# A nanobody against a fungal Zn(2)-C6 domain-containing protein

The target is a Zn(2)-C6 fungal-type domain-containing protein from Agaricomycetes incertae sedis: MLGYVGYDPRLEEVIVAHQGTDTSKLLPLLTDGDIILEPLNRKLFPGLDWRIAVHSGFAGTQARSAPGVLAAVQKAITKHKAKKVTVTGHSLGAAIGLLDAVFLPLHIPNITTRFVGYGLPRVGNQHFADHVDAAAALAVTHISNKKDVVPILPGRFLGFHHPSGEVHIDEPGAWLACPGQDNPSAKCTVGDVRNVFVGNGTDHDGPYDGIEMGCSS

The starting nanobody is: QVQLQESGGGLVQAGGSLRLSCAASGRTSDIFTIGWFRQAPGTEREFVAAIMWGYGETYYADSVKGRFTISIDKAKNTVYLQMNSLKPEDTAVYYCAAIDYRNKDLKFDYWGQGTQVTVSS

Predicted complex (target, then binder):
Amino acid sequence: MLGYVGYDPRLEEVIVAHQGTDTSKLLPLLTDGDIILEPLNRKLFPGLDWRIAVHSGFAGTQARSAPGVLAAVQKAITKHKAKKVTVTGHSLGAAIGLLDAVFLPLHIPNITTRFVGYGLPRVGNQHFADHVDAAAALAVTHISNKKDVVPILPGRFLGFHHPSGEVHIDEPGAWLACPGQDNPSAKCTVGDVRNVFVGNGTDHDGPYDGIEMGCSS
Amino acid sequence: QVQLQESGGGLVQAGGSLRLSCAASGRTSDIFTIGWFRQAPGTEREFVAAIMWGYGETYYADSVKGRFTISIDKAKNTVYLQMNSLKPEDTAVYYCAAIDYRNKDLKFDYWGQGTQVTVSS
Repeated sequence: MLGYVGYDPRLEEVIVAHQGTDTSKLLPLLTDGDIILEPLNRKLFPGLDWRIAVHSGFAGTQARSAPGVLAAVQKAITKHKAKKVTVTGHSLGAAIGLLDAVFLPLHIPNITTRFVGYGLPRVGNQHFADHVDAAAALAVTHISNKKDVVPILPGRFLGFHHPSGEVHIDEPGAWLACPGQDNPSAKCTVGDVRNVFVGNGTDHDGPYDGIEMGCSS
Repeated sequence: QVQLQESGGGLVQAGGSLRLSCAASGRTSDIFTIGWFRQAPGTEREFVAAIMWGYGETYYADSVKGRFTISIDKAKNTVYLQMNSLKPEDTAVYYCAAIDYRNKDLKFDYWGQGTQVTVSS
């Protein structure tokens, strides 16, 4: 929804950051009885496998911001001669950010993109997750915290899957690498949060390395 | 706020069946999950089954898998627990409970008054 585009001179990268939303506003989108996996917009995502489909709400939200984000990133790349873009976000912002991270290299030649998402819900189907994993110009990390329920939603039985790159924070606060997609280990979000009733929505906001995120009122 | 009212409890012989109902009222658009819990005298309250209000994903305790089925009729704002192949061990007060989207803890904060289920041997 709200985004920021800037340049980090130490990293020599353009930074795209997407603000999250309150858990109470995100969860209805992830649990709607009419959740639809929607094929990617061919103008925003040219040349990708037609079987790729993503959450229709996330697709719509990304589409509304895509022209502005693209223009801002292009300006920053040109001004600073940058070749690297980092996209980051929390919650809904992570979902939109992942879509932007796939989108940007398709429209801006010769860039590489790194995505770091916090509290990332599942965004798309198996074909989407496989595309993300196979994309040479894209590196994905998504951090799941303790008993946060958001990363296990929407459920896999609805056809939703995570890309690889999970890092799970356990109860003591250790950051654990979780190889593969939707790793079922008890040390990773799928095994740690076996269902929504054992989850904890306050873990969605952090802490992530001692830092709390999200908009609390 | 959400109000919950259980019904359908009673006495049944082992091997029999019973269907519990949980009628939800109030701000039902805020419901994330409805669950059933049970408590026998002198024991801790234990999870039985839960259903997500939206797309109806279900969860079951191991002790009831294959025997109990949770379902939802959203037109009536009612969640059902169909209990088959009942055993004396299933004797308890059964409570329905709800998780509200606005509670960031996502804990079961709304509880019904309970309905007694007694399974005779």

The site has a helical stretch from Ser24 to Thr31, a hydrophobic patch at Phe157 and Leu158, and a segment running from Val196 and Phe197 through Gly201 to the acidic Asp205. The nanobody meets it with all three CDRs and a little framework. Numbering is sequential along each chain and follows no antibody scheme.

Every structure and every effect on binding here is computed by a structure prediction model, and none is measured. Each variant is made from, and compared with, the best design so far, called the parent sequence.

## CDR1 and CDR2 around Val196 and Phe197

The first variant, Tyr59His in CDR2, scores above the starting design. The tyrosine lies against the target's Asn195 and Val196, whereas the smaller histidine ring meets Phe197, perhaps a better partner. Elsewhere, binder Leu106 gains target Asn200 and binder Phe108 leaves Phe197. His59 enters the parent sequence.

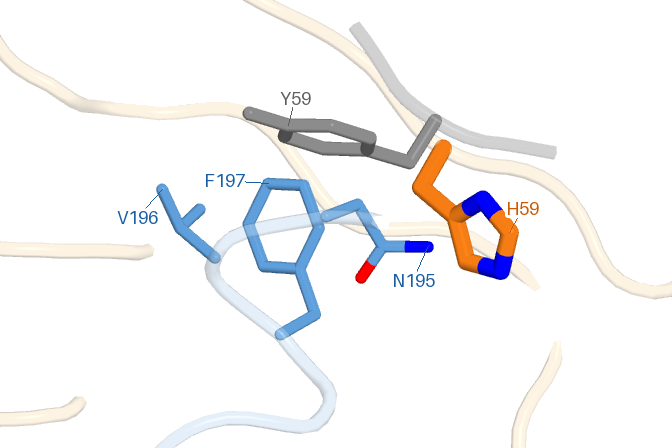
Tyr59His beside Asn195, Val196 and Phe197, with the old side chain gray, the new one orange and target residues blue. Each close-up shows one of several predicted models, with close polar atoms joined by dashes; the description keeps to bonds found in a majority of the models.

Thr33Ile in CDR1 with Met52Leu in CDR2 is predicted to be advantageous. Thr33 touches only the target's Phe197, while isoleucine, trading a hydroxyl for more hydrocarbon, also reaches Val196. Leu52 keeps the methionine's contacts with Thr31 and Val196 but gives up Phe197, which binder Glu57 now touches. Branched aliphatic side chains plausibly suit this greasy surface, though this variant cannot divide the credit. Both mutations are kept.

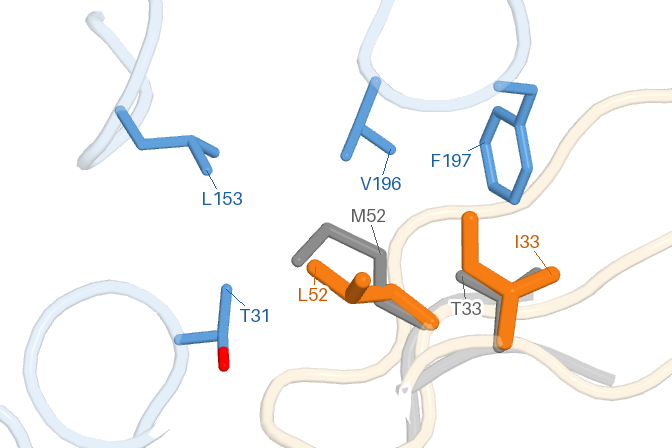
Met52Leu and Thr33Ile with target Thr31, Leu153, Val196 and Phe197.

With Phe32Glu in CDR1 and Gly54Arg in CDR2, predicted affinity decreases sharply. In the parent sequence, Phe32 rests on the target's Leu27 and Val196, and Gly54 just grazes Thr31 and Gly33. The variant cannot be placed reliably, so its contacts are unknown. A carboxylate between hydrophobic residues could be responsible, as could a bulky arginine where there was no side chain. Neither is retained.

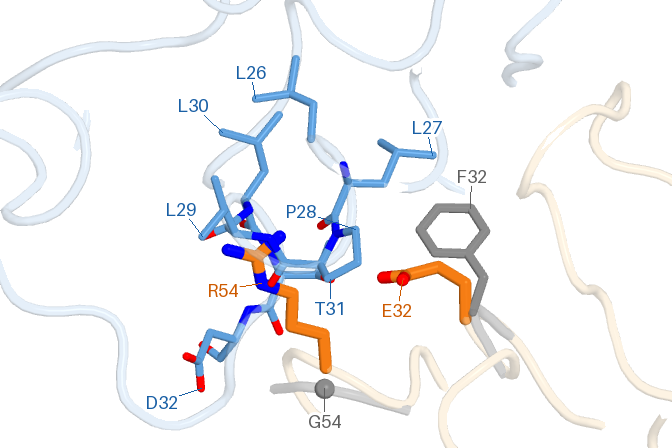
Phe32Glu and Gly54Arg laid onto the earlier design's pose, with target residues Leu26 through Asp32.

## CDR3 near Gly201, and the Phe197 contact

The variant combining His59Leu in CDR2 with Asp105Asn and Leu106Phe in CDR3 outperforms the parent sequence in silico. Phe106 keeps the leucine's contacts with target Leu27, Val149, Asn200 and Gly201 and adds Gly199, while binder Lys104 settles against Gly201 and Thr202. Leu59 stays on Phe197, and Asn105 only brushes Thr202. Fuller packing by the aromatic ring is an attractive explanation, but the greasier residue 59 or the lost negative charge may also contribute. All three carry forward.

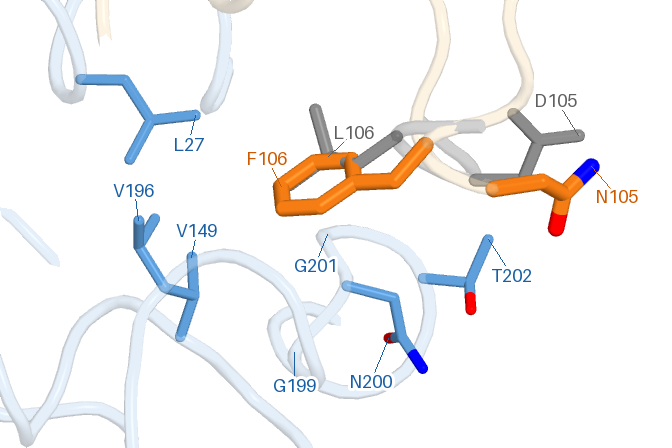
Leu106Phe and Asp105Asn with target Leu27, Val149, Val196 and Gly199 through Thr202.

Ile33Ala is predicted to be severely damaging. Alanine still touches the target's Phe197, but binder Glu57 loses that ring, and binder Phe106 loses Gly199 and Asn200. A methyl group is probably too small to support the packing here, with consequences that spread to CDR3. Ile33 stays.

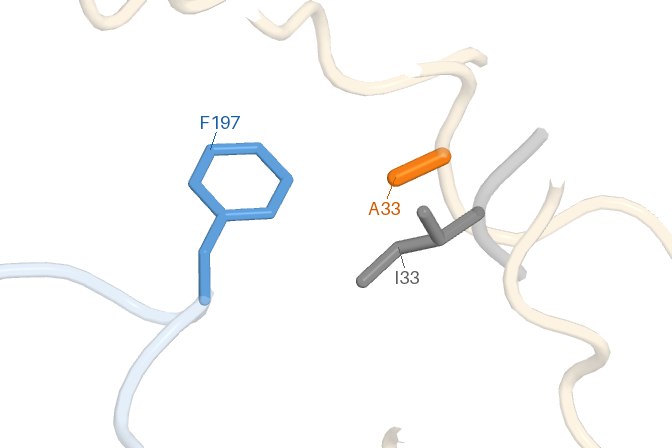
Ile33Ala beside target Phe197.

## The loops along the Ser24 to Thr31 stretch

Asp30Ser in CDR1 with Tyr101Leu in CDR3 scores about level with the parent sequence. Residue 30 has no lasting contact in either form. Leu101 covers the target's Ser24, Leu27 and Pro28 as the tyrosine does, although it cannot make the hydrogen bond to Thr31. The pair is not adopted.

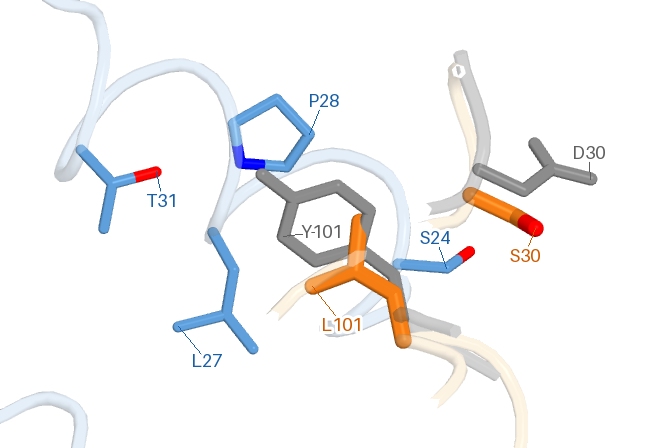
Tyr101Leu and Asp30Ser with target Ser24, Leu27, Pro28 and Thr31.

Pairing Tyr55Phe in CDR2 with Lys104Arg in CDR3 gives a variant that is far inferior by the score. Arg104 reproduces the lysine's interactions, including backbone hydrogen bonds to target Gly201 and Thr202 and a salt bridge to Asp205. Phe55 remains on Thr31, Phe157 and Leu158, but exchanges Ile35 for Asp32 and Gly33 and loses its backbone hydrogen bond to Thr31. This suggests that removing the hydroxyl shifts residue 55, though a cost from arginine cannot be excluded. Both are dropped.

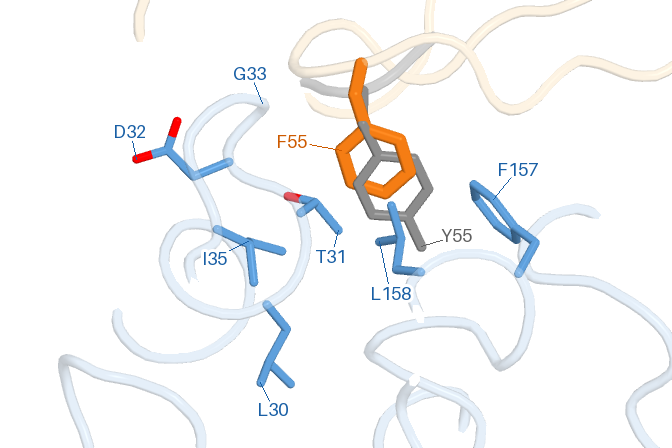
Tyr55Phe with target Leu30 through Gly33, Ile35, Phe157 and Leu158.

Tyr101Leu alone is predicted to be tolerated, with no gain to displace the parent sequence. Again the packing on target Ser24, Leu27 and Pro28 survives and the hydrogen bond to Thr31 goes, so that bond appears to be worth little.

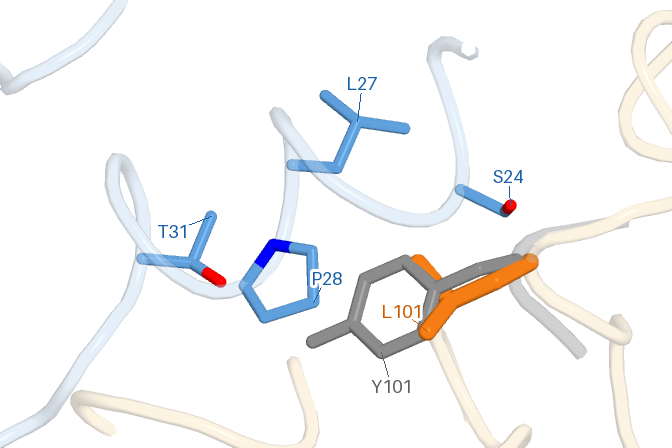
Tyr101Leu against target Ser24, Leu27, Pro28 and Thr31.

## CDR3 and its neighbours across the site

Ile99Lys, Asn103Gly and Phe108Tyr, all in CDR3, together underperform in silico. None of the original residues holds a steady contact. Lys99 now skims the target's Gly199 and Gly103 skims Asn200, while Tyr108 stays clear. Binder Ile33 gains Val196, and binder Tyr101 loses its bond to Thr31. These small changes do not explain the decline, and the set is discarded.

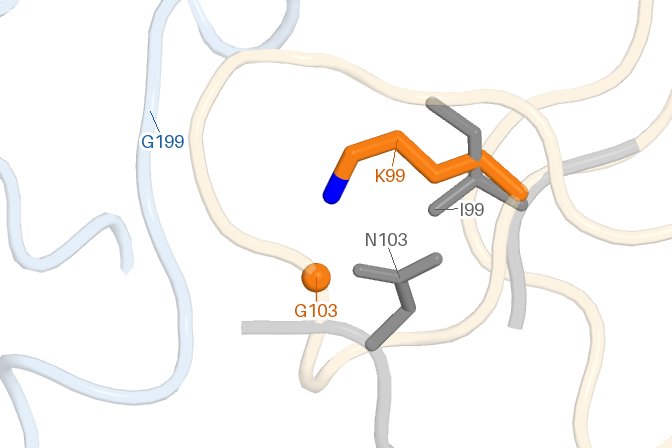
Asn103Gly and Ile99Lys near target Gly199, with the old binder laid onto the new pose.

Predicted affinity decreases with Tyr101Asn. Asparagine keeps the target's Ser24 and Pro28 but loses both Leu27 and the hydrogen bond to Thr31. Since leucine forgoes the same bond without penalty, the likely cost is the missing hydrophobic cover over Leu27. The tyrosine remains.

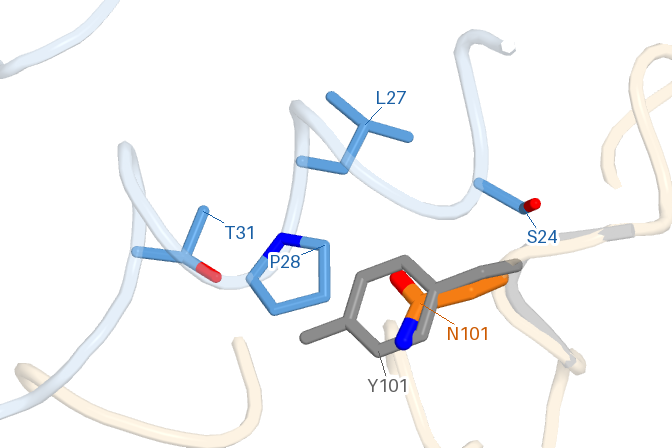
Tyr101Asn with target Ser24, Leu27, Pro28 and Thr31.

Ile33Thr, a return to the starting residue, scores below the parent sequence and is not kept. Both side chains touch target Phe197, so the contacts alone do not distinguish them. Still, the order of isoleucine, then threonine, then alanine fits a preference for more nonpolar surface against that ring.

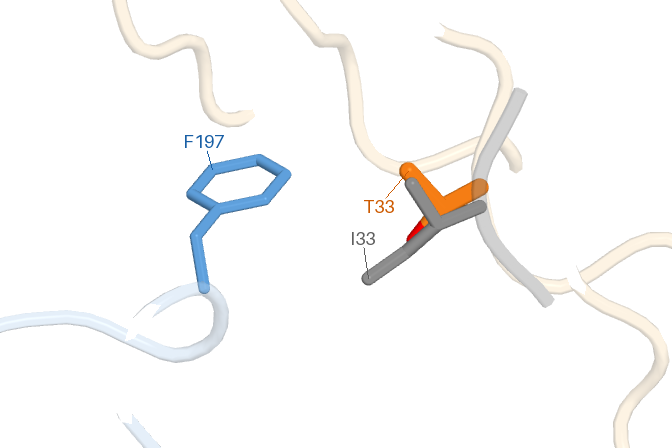
Ile33Thr next to target Phe197.

Thr58Ser in CDR2 with Tyr101Phe and Phe106Ile in CDR3 is predicted to be strongly damaging. Residue 58 remains at the fringe of target Phe197, and Phe101 keeps the tyrosine's packing without its hydrogen bond. The larger change is at Ile106, which loses Leu27, Val149 and Gly199, while binder Lys104 stops packing against Gly201. The short, beta-branched side chain probably cannot reach where leucine and phenylalanine do, although it is not tested alone. The parent sequence stands.

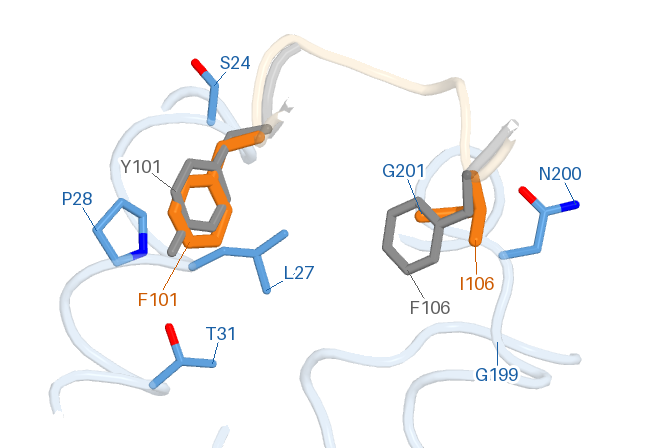
Tyr101Phe and Phe106Ile with target Ser24, Leu27, Pro28, Thr31 and Gly199 through Gly201.

## CDR2 at Phe157 and Leu158

Tyr55Leu is inferior by the score and is set aside. Leucine retains the target's Thr31 and Leu158 and picks up Asp32 and Gly33, but loses Ile35, Phe157 and the backbone hydrogen bond to Thr31. The shift resembles that of Phe55, suggesting that hydrophobicity alone does not seat this residue as tyrosine is seated.

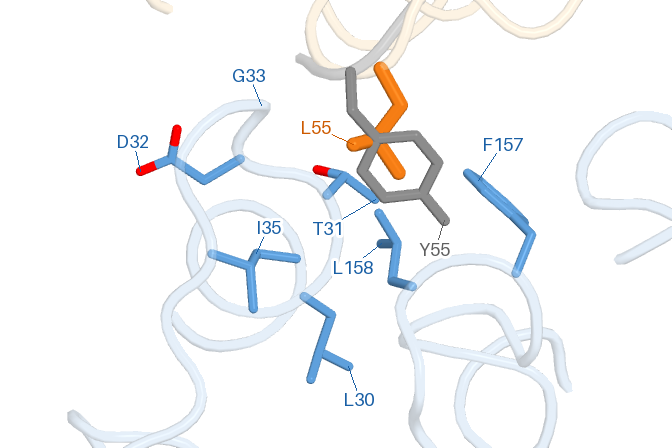
Tyr55Leu with target Leu30 through Gly33, Ile35, Phe157 and Leu158.

## The base and tip of CDR3

Phe108Tyr by itself is superior by the score and joins the parent sequence. Neither ring makes a persistent contact with the target, so the contacts offer no explanation. The hydroxyl might help position CDR3, but that is conjecture.

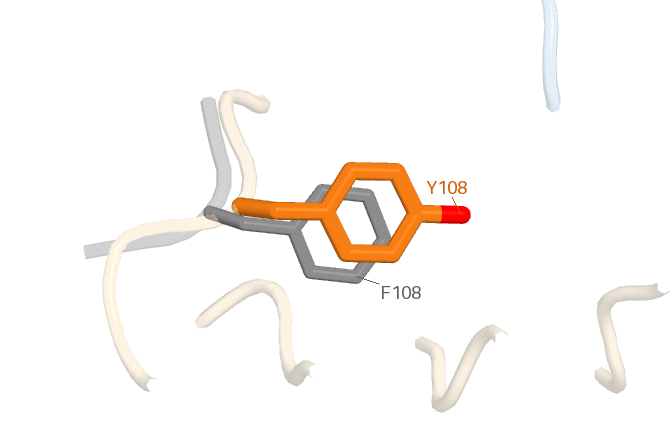
Phe108Tyr, with no target residue close enough to be drawn.

Lys104Gln leaves predicted affinity about unchanged. Glutamine preserves the backbone hydrogen bonds and packing with target Gly201 and Thr202 and gives up the salt bridge to Asp205. The main-chain pairing thus seems to matter more than the charge, perhaps because desolvation offsets much of what the ion pair gains. Lys104 stays in the parent sequence.

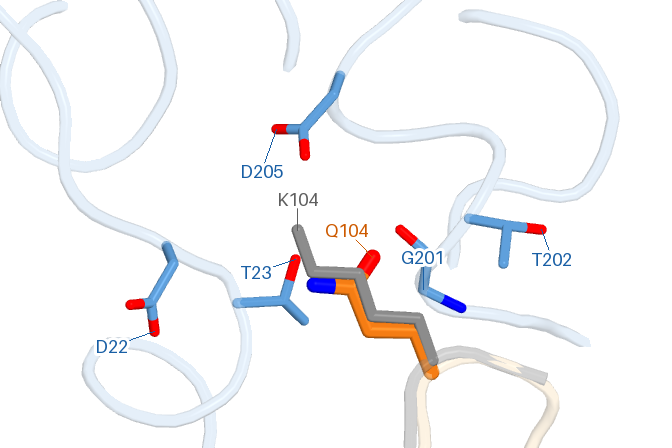
Lys104Gln with target Asp22, Thr23, Gly201, Thr202 and Asp205.

On its own, Ile99Lys is predicted to be tolerated. Isoleucine has no stable contact and lysine merely brushes the target's Phe197, as fits a peripheral position. The mutation is not carried forward.

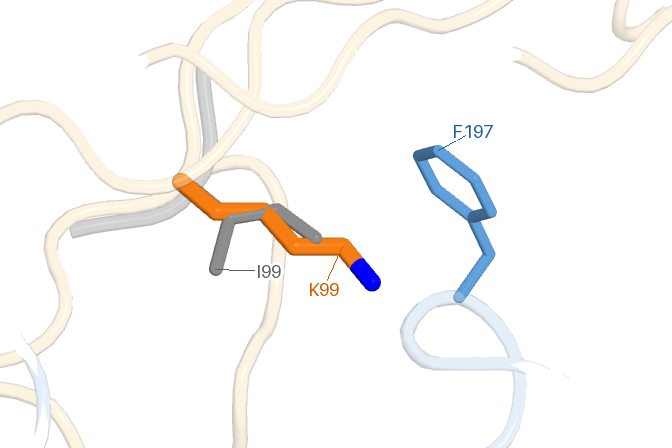
Ile99Lys near target Phe197.

Tyr101Leu, Asn103Gly and Lys104Gln together score below the parent sequence. Leu101 holds target Leu27 and Pro28 but loses Ser24. Gln104 keeps its backbone bond to Thr202 and meets Thr23, but loses Gly201, Asp205 and its packing on Thr202. Binder Phe32 gains Leu27, and Gly103 has no steady contact. The other two mutations are each tolerated alone, and Asn103Gly also appears in the earlier inferior CDR3 combination, so glycine may loosen the loop. It is never isolated, however, and small costs could simply add up. None of the three is kept.

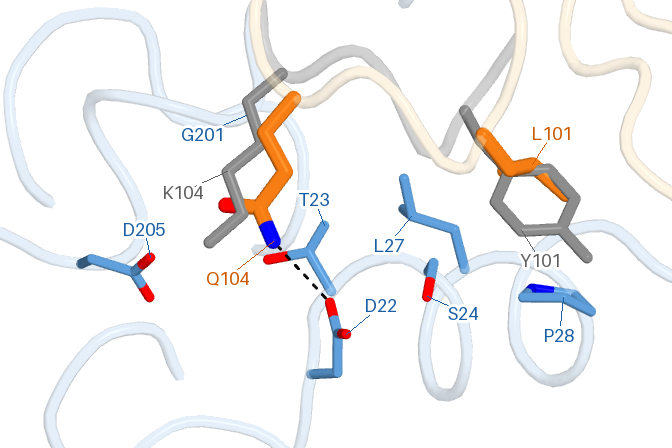
Lys104Gln and Tyr101Leu with target Asp22 through Ser24, Leu27, Pro28, Gly201 and Asp205.

## The whole interface

The best design carries Thr33Ile, Met52Leu, Tyr59Leu, Asp105Asn, Leu106Phe and Phe108Tyr. It scores far above the start, and its interface is predicted with confidence.

Its sequence is: QVQLQESGGGLVQAGGSLRLSCAASGRTSDIFIIGWFRQAPGTEREFVAAILWGYGETLYADSVKGRFTISIDKAKNTVYLQMNSLKPEDTAVYYCAAIDYRNKNFKYDYWGQGTQVTVSS

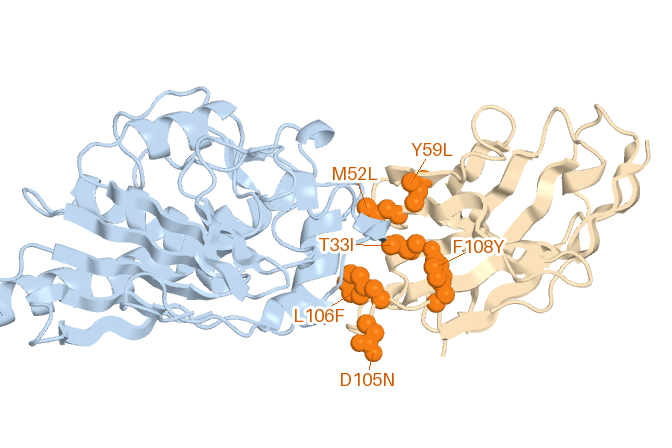
The final complex, with the target pale blue, the binder pale orange and side chains that differ from the start as orange spheres.

The predictions favor a binder that surrounds the target's Val196 and Phe197 with hydrophobic side chains: Phe32, Ile33, Leu52 and Leu59, with the most direct evidence for Ile33. They favor tyrosine at 55, which in the final model spans target Thr31, Ile35, Phe157 and Leu158 and hydrogen bonds to the backbone of Gly155. In CDR3 they favor enough nonpolar bulk at 101 to cover target Leu27, a backbone at 104 paired with Gly201 and Thr202, and a phenylalanine at 106 reaching Leu27 and Val149. Tyrosine is preferred at 108, apparently indirectly.

Binder positions 30 and 99 and the charge at 104 look permissive. The predictions argue against small or polar residues at 33, asparagine at 101 and leucine at 55. On the weaker evidence of combined mutations, they also discourage charges at 32 and 54, Phe55 paired with Arg104, glycine at 103 and isoleucine at 106.